The starting design is a nanobody modelled against the bacterial divalent-cation tolerance protein CutA, with its three binding loops (CDR1, CDR2 and CDR3) set against a patch rich in glutamates and aromatic rings.

The target sequence: MAPTALVVLTTLATDADARTLVTALLAERLIACGTLLPAGRSLYRWEGEVSEESEVVVLLKTDVSRWEALCRAVRERHPYEVPELLALRVDQGFEPYLSWLTSEVVG

The starting nanobody: QLQLVESGGGLVQAGGSLRLSCTASGSYLTMGWFRQGPGKEREFVAVIRIVWDETYYVDSVKGRFTISRDNAKNTLYLQMNSLKSEDTAVYYCAANNNRKRSDLAYWGKGTRVTVSS

Predicted structure:
Amino acid sequence: MAPTALVVLTTLATDADARTLVTALLAERLIACGTLLPAGRSLYRWEGEVSEESEVVVLLKTDVSRWEALCRAVRERHPYEVPELLALRVDQGFEPYLSWLTSEVVG
Amino acid sequence: QLQLVESGGGLVQAGGSLRLSCTASGSYLTMGWFRQGPGKEREFVAVIRIVWDETYYVDSVKGRFTISRDNAKNTLYLQMNSLKSEDTAVYYCAANNNRKRSDLAYWGKGTRVTVSS
């Protein structure tokens, strides 16, 4: 059976913004875990040129059953007008961890 | 780079209608209308979040004003019906083109609307 777990990518401008978002999503049981990576650099096209900015990458761990609720919560809470929110389907996972993840996001 | 040019203002009788236009260069995620009446602070009127296809209005204009957009012409509209003297103001077009912000960073010079009794 394929896992139903998701690793969801999002980015925020600061560690403080990331901690605020992850804390709220945990409180709503929309994610089991949020991992904040050290700030990195995002390069992208802006007004015909390449722009570079600092961003914090966040890895959210959740289940496909919470995806639509997660999208609604991120839309309401994420400080960006159009946030990055990319779901990566877990192909294989360690079963005890997957069971824990699912039990945390039962809604 | 982003330029916003309002038009369509003028003198109109109370109870009448007027349509404002805002022609813009560039792409935007959010556009809106603000106004500043004589001796008053600038106030929010209406906004369209283009990516989300959502509109919001200040309570005093709900049911009377309609914000809309023509993507092909890159033009924002404000249809103002049942105008009242308190709608007299300079109306400003404003926009945001940065997905990482929610504030409106770009502003037009404004177009004057006068509602006579």

Numbering runs sequentially along each chain and follows no antibody scheme. In the binder's CDR3, N97 and N98 lie against target W46, R99 pairs its backbone with target E81 and V82, and K100 reaches past target Y44 and Y80 to E53 and E55. In CDR2, W52 and E54 meet target R75, R49 pairs with target E81, and V51 touches target V82. CDR1 adds L29 against that valine and T30 against that glutamate.

Nothing here is measured in a lab: the structures are predicted, and each outcome is computed from the modelled interface.

Problem: What happens when N96, early in the binder's CDR3, becomes a tyrosine (N96Y)?

Solution: The mutant ranks far worse than the start. N96 only grazes target E81, yet with tyrosine there the nanobody can no longer be placed with confidence. So slight a contact does not explain the drop; perhaps the small asparagine supports a loop shape that a bulky ring disturbs.

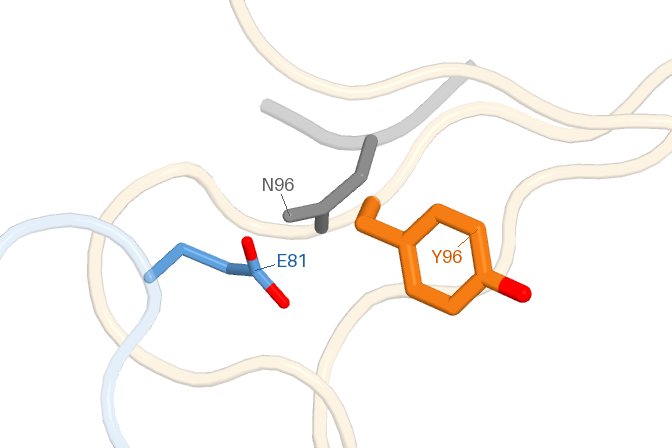
N96Y near target E81, with the old side chain in gray, the new one in orange and the target in blue. Dashes in these pictures mark polar contacts in a single prediction; the text goes by what most predictions agree on, which may be fewer bonds.

Problem: How does the design respond to W52E, which puts an acid in CDR2?

Solution: It is predicted to bind worse. The tryptophan rests against target R75 and donates a hydrogen bond to the backbone of target E81, while the mutant has no reliable pose. Glutamate might seem a natural partner for arginine, but it offers neither a broad ring nor a donor, which probably matters more here.

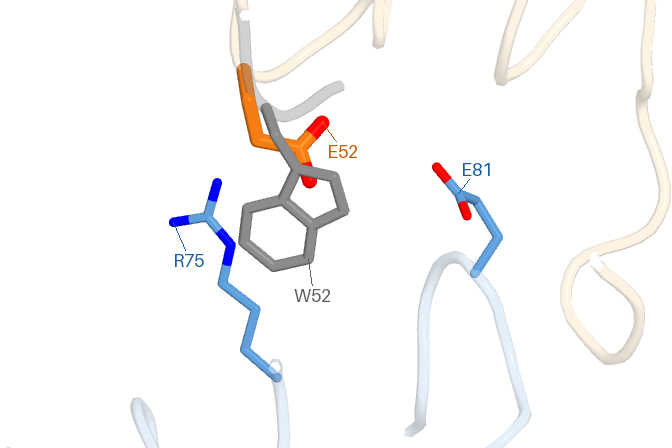
W52E laid onto the earlier design's pose, with target R75 and E81.

Problem: What does a large aromatic side chain do in CDR3, as in N98W?

Solution: The calculation disfavors it. N98 sits against target W46, and although two tryptophans could stack in principle, the mutant's placement becomes uncertain. There may be room for only a compact residue.

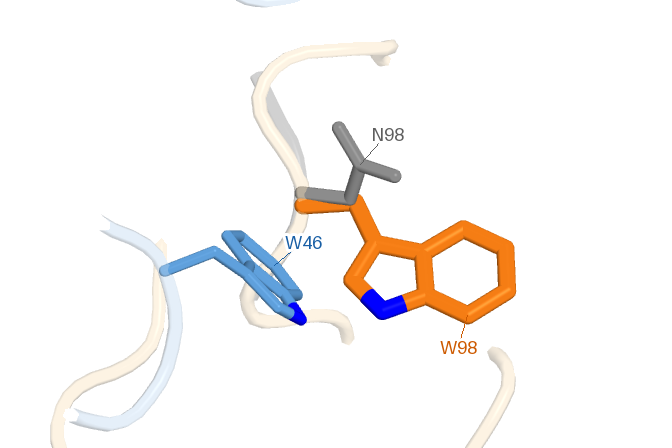
N98W overlaid on the earlier design's pose, beside target W46.

Problem: How does K100V, a short hydrophobic residue in the middle of CDR3, compare?

Solution: Predicted affinity is lower, and no dependable pose emerges. Lysine lays its carbon chain along target Y44 and Y80, and its charged tip forms salt bridges with target E53 and E55. Valine has neither the reach nor the charge, a likely reason for the loss.

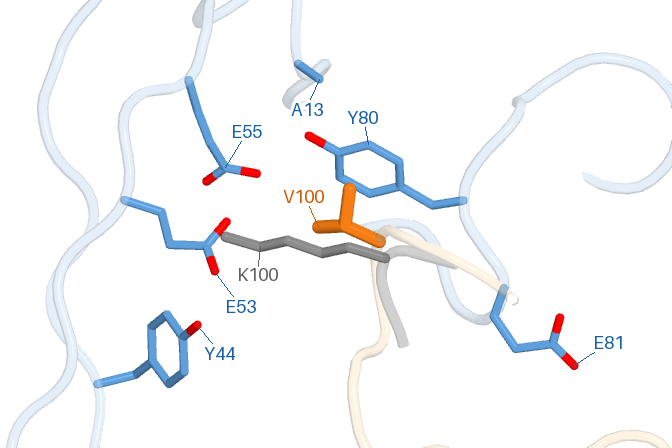
K100V among target Y44, E53, E55 and Y80.

Problem: What comes of N97S, which trades one small polar CDR3 residue for another?

Solution: This mutant ranks worse, so the start remains the best design so far. N97 leans on target W46 and hydrogen-bonds to target E47; with serine, the model cannot settle on an arrangement. Serine may be too short to do both jobs.

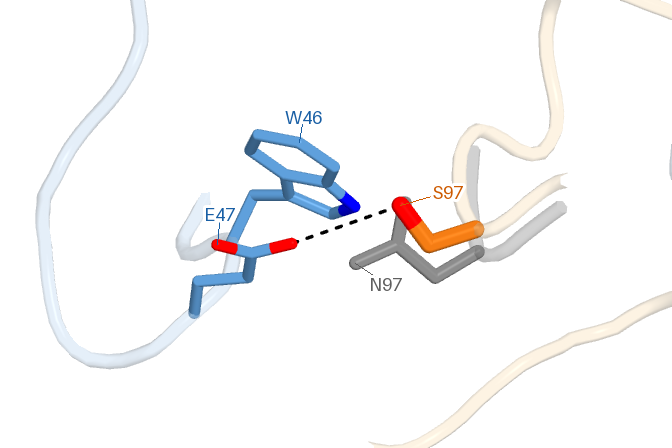
N97S with target W46 and E47.

Problem: What if R49Q removes a positive charge at the start of CDR2?

Solution: The ranking is about the same, and the edit is not kept. R49 forms a salt bridge with target E81 but also lies near the positive target R75. Glutamine gives up the bridge and hydrogen-bonds to R75 instead, so the loss and the gain plausibly cancel.

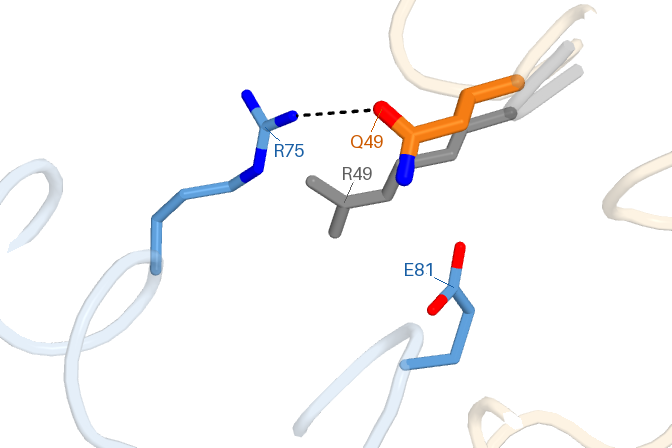
R49Q with target R75 and E81.

Problem: How does W52Y, an exchange of aromatic rings in CDR2, fare?

Solution: It is predicted to improve binding, and the mutant becomes the best design so far. Like tryptophan, tyrosine lies against target R75 and hydrogen-bonds to the backbone of target E81. Together with W52E, this suggests that the site suits a ring carrying a donor, although the matching contacts do not say why tyrosine comes out ahead.

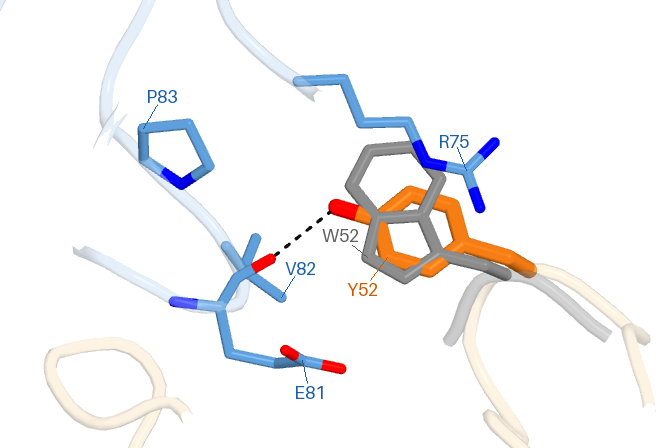
W52Y with target R75, E81, V82 and P83.

Problem: With Y52 in place, what does N98R do in CDR3?

Solution: It ranks far worse. The asparagine's contact with target W46 gives way to a complex that cannot be modelled with confidence. A positive charge looks reasonable near an acidic patch, but arginine, like tryptophan before it, may be too large for this position.

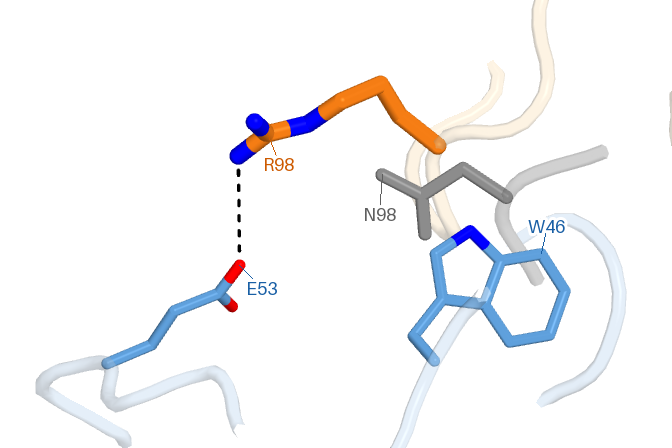
N98R with target W46 and E53.

Problem: What is the effect of T30Y, which adds a ring to CDR1?

Solution: The mutant is predicted to bind worse. Threonine's hydroxyl hydrogen-bonds to target E81, whereas tyrosine merely presses against that residue. Both have a hydroxyl, but tyrosine holds it much farther out, and its bulk may be unwelcome beside the glutamate.

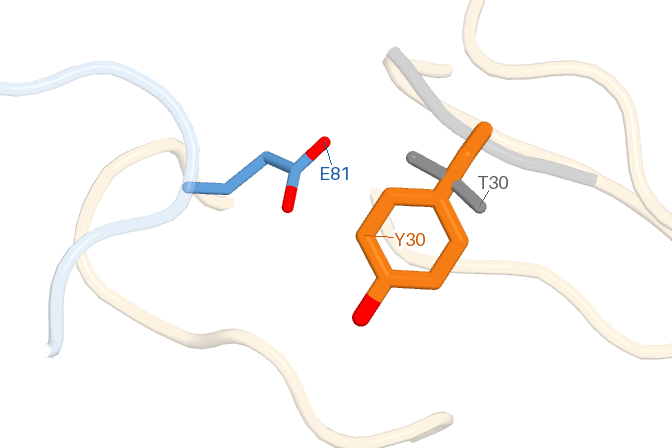
T30Y beside target E81.

Problem: And if CDR3 trades a charge for a ring, with R101Y?

Solution: The edit is disfavored by the calculation. Both residues make only glancing contact with target E81, but the binder's neighboring K100 stops lying against target Y44 and leans on target E53. The cost may therefore be indirect, arising from how the loop presents its lysine.

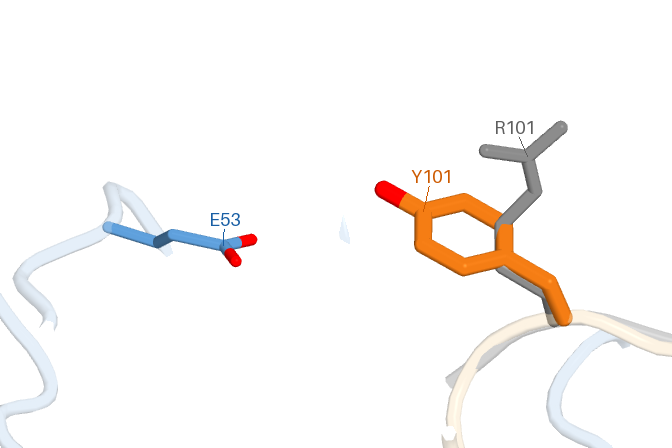
R101Y with target E53.

Problem: Does Y106H, at the far end of CDR3, change the picture?

Solution: Predicted binding is essentially unchanged, and tyrosine stays. In the best design so far, Y106 hydrogen-bonds to target E47, while histidine makes no consistent contact with the target. That bond appears to be dispensable.

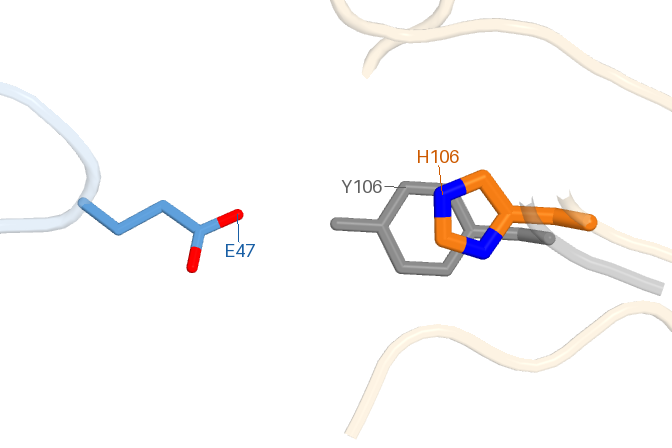
Y106H with target E47.

Problem: How does isoleucine do in the middle of CDR3, as K100I?

Solution: Predicted affinity is far lower. Where lysine engages target Y44, Y80, E53 and E55, isoleucine leaves the nanobody without a trustworthy pose. As with valine, a branched hydrocarbon seems unable to replace a long chain that delivers a positive charge to the glutamates.

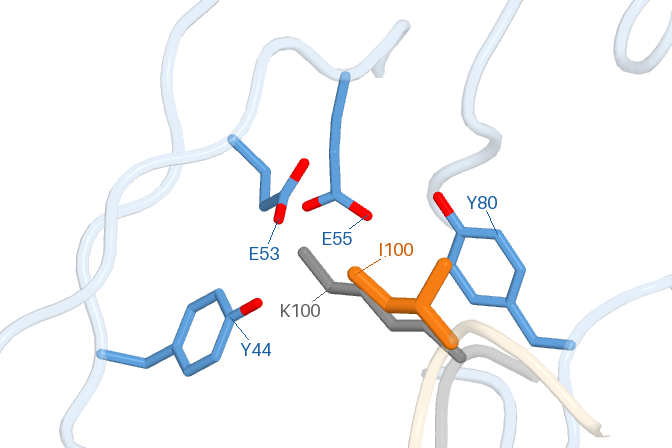
K100I among target Y44, E53, E55 and Y80.

Problem: What happens when N98D turns a CDR3 amide into an acid?

Solution: The mutant ranks about level and is not carried forward. Aspartate rests on target W46 just as asparagine does, and the binder's K100 gains a hydrogen bond to target Y44. Since this near match in shape is tolerated while tryptophan and arginine are not, size looks like the main constraint at position 98.

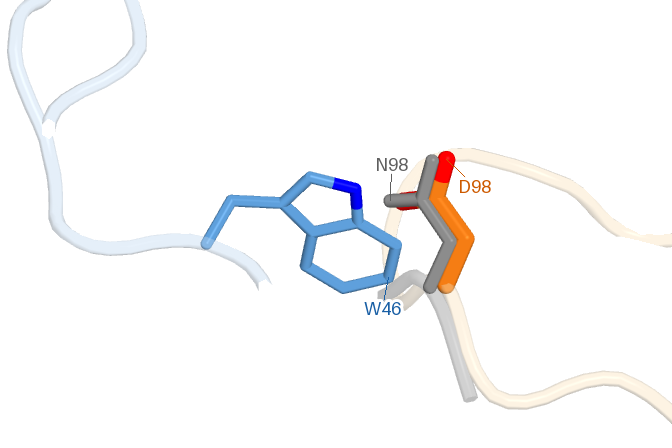
N98D beside target W46.

Problem: What does S102R, a long positive side chain in CDR3, do to the design?

Solution: It is favored by the calculation and joins W52Y in the best design so far. Serine scarcely reaches target P79 and E81. Arginine stretches along target P79, Y80 and E81, forms a salt bridge with E81, and hydrogen-bonds to the target backbone at R75, H78 and Y80. Its tip carries several donors, which probably suits the carbonyl oxygens exposed where the target's helix runs into a loop.

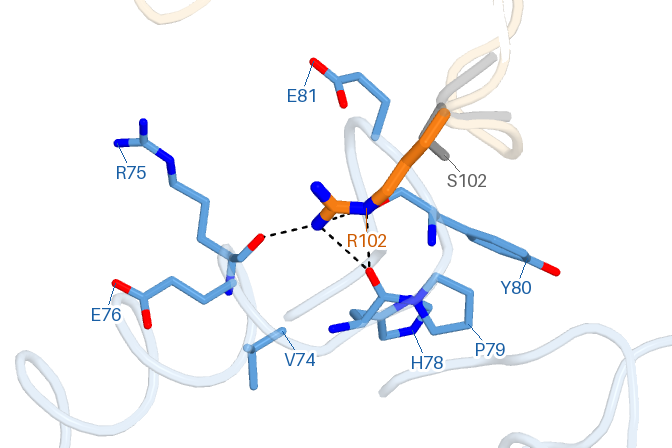
S102R with the target stretch that includes R75, H78, P79, Y80 and E81.

Problem: With Y52 and R102 present, how does R49K in CDR2 compare?

Solution: It ranks better and is kept in the best design so far. Lysine retains the salt bridge to target E81 and still lies near the like charge of target R75, while the binder's T30 loses its hydrogen bond to E81. These contacts do not account for the gain, though a smaller charged tip might fit more easily.

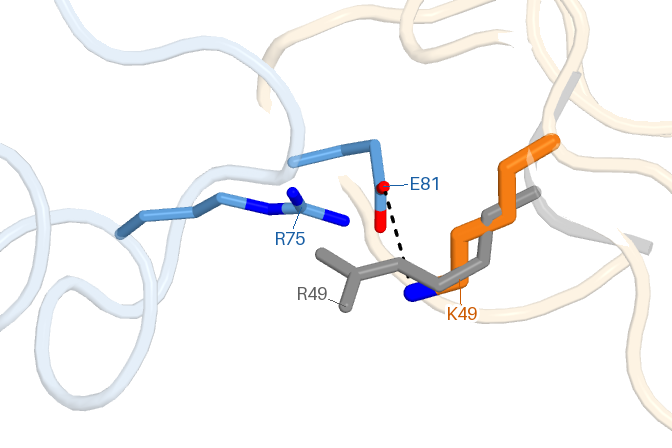
R49K with target R75 and E81.

Problem: What follows when T30R brings a positive charge to CDR1?

Solution: The edit is predicted to impair binding. T30 now only brushes target E81, and arginine makes a salt bridge there, with binder L29 also settling against it. However, binder K49 and R102 both lose their own bridges to E81. The new arginine seems to compete for a glutamate that is already well served.

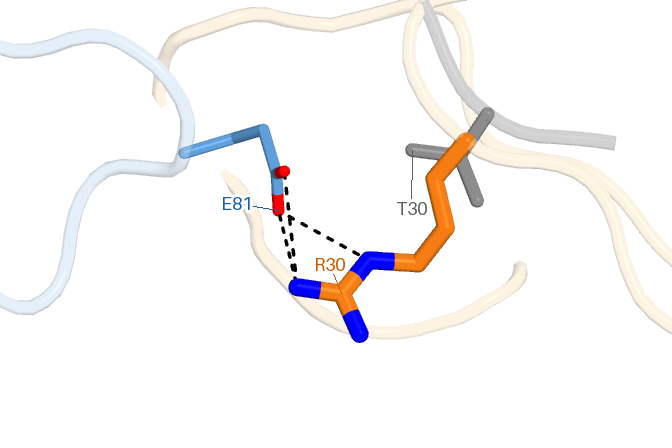
T30R beside target E81.

Problem: How does CDR3 respond to R99W, which replaces a flexible cation with a flat ring?

Solution: The mutant ranks worse. The backbone pairing with target E81 and V82 survives, as does the packing against V82. Tryptophan also touches target Y44 and W46, and binder N97 regains its hydrogen bond to target E47. But arginine's additional hydrogen bond to the V82 backbone disappears along with its charge, and these losses may outweigh the new contacts.

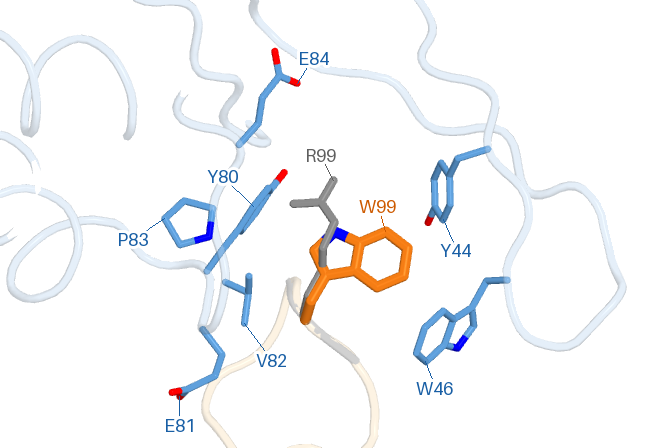
R99W with target Y44, W46 and the loop from Y80 to E84.

Problem: What does a proline do within CDR3, as in R101P?

Solution: The mutant is predicted to bind far worse and is set aside. Proline, like arginine, hardly meets target E81, and binder K100 even gains a backbone hydrogen bond to that residue, so the contacts leave the drop unexplained. Both R101Y and R101P remove a positive charge near an acidic surface, and proline may also force an awkward loop shape.

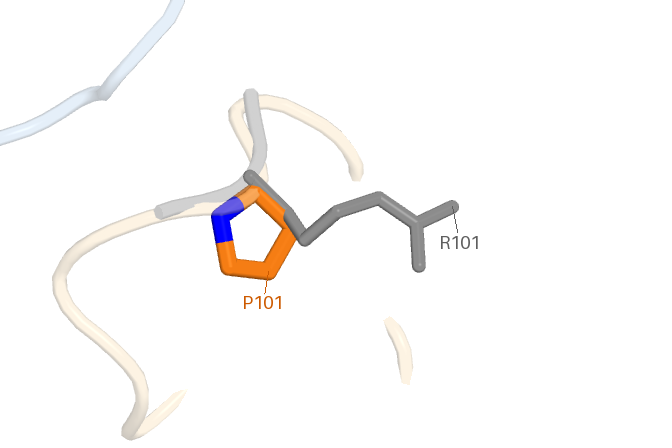
R101P, with no target residue close enough to be drawn.

The best design overall combines W52Y, S102R and R49K. It ranks far better than the start, and its interface is predicted with confidence.

Its sequence: QLQLVESGGGLVQAGGSLRLSCTASGSYLTMGWFRQGPGKEREFVAVIKIVYDETYYVDSVKGRFTISRDNAKNTLYLQMNSLKSEDTAVYYCAANNNRKRRDLAYWGKGTRVTVSS

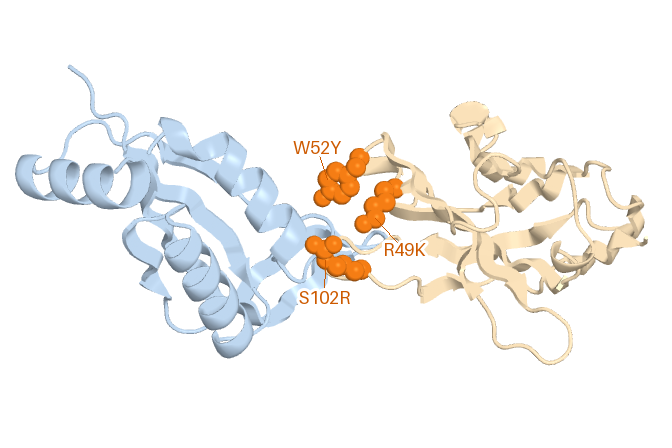
The whole final complex, with the target in pale blue, the binder in pale orange and the changed side chains K49, Y52 and R102 as orange spheres.

Against this face of CutA, the predictions favor a binder that holds the loop around target E81 and places positive charges precisely. In CDR3, that means lysine at 100 to pass the target's tyrosines and reach E53 and E55, arginine at 99 to bond with the target backbone, and arginine at 102 to engage the stretch from R75 to E81. Beside target W46, they favor asparagine at binder position 97 and a compact asparagine or aspartate at 98. In CDR2, tyrosine at 52 and lysine at 49 rank best among the residues tried, while the unedited V51 and E54 contact target V82 and R75, respectively.

The predictions disfavor bulky residues at binder positions 30, 96 and 98, an acid at 52, serine at 97, tryptophan at 99 and branched hydrophobic residues at 100. They also argue against crowding another positive charge onto target E81, and against treating the binder's N96 and R101 as free to change just because they make so little contact.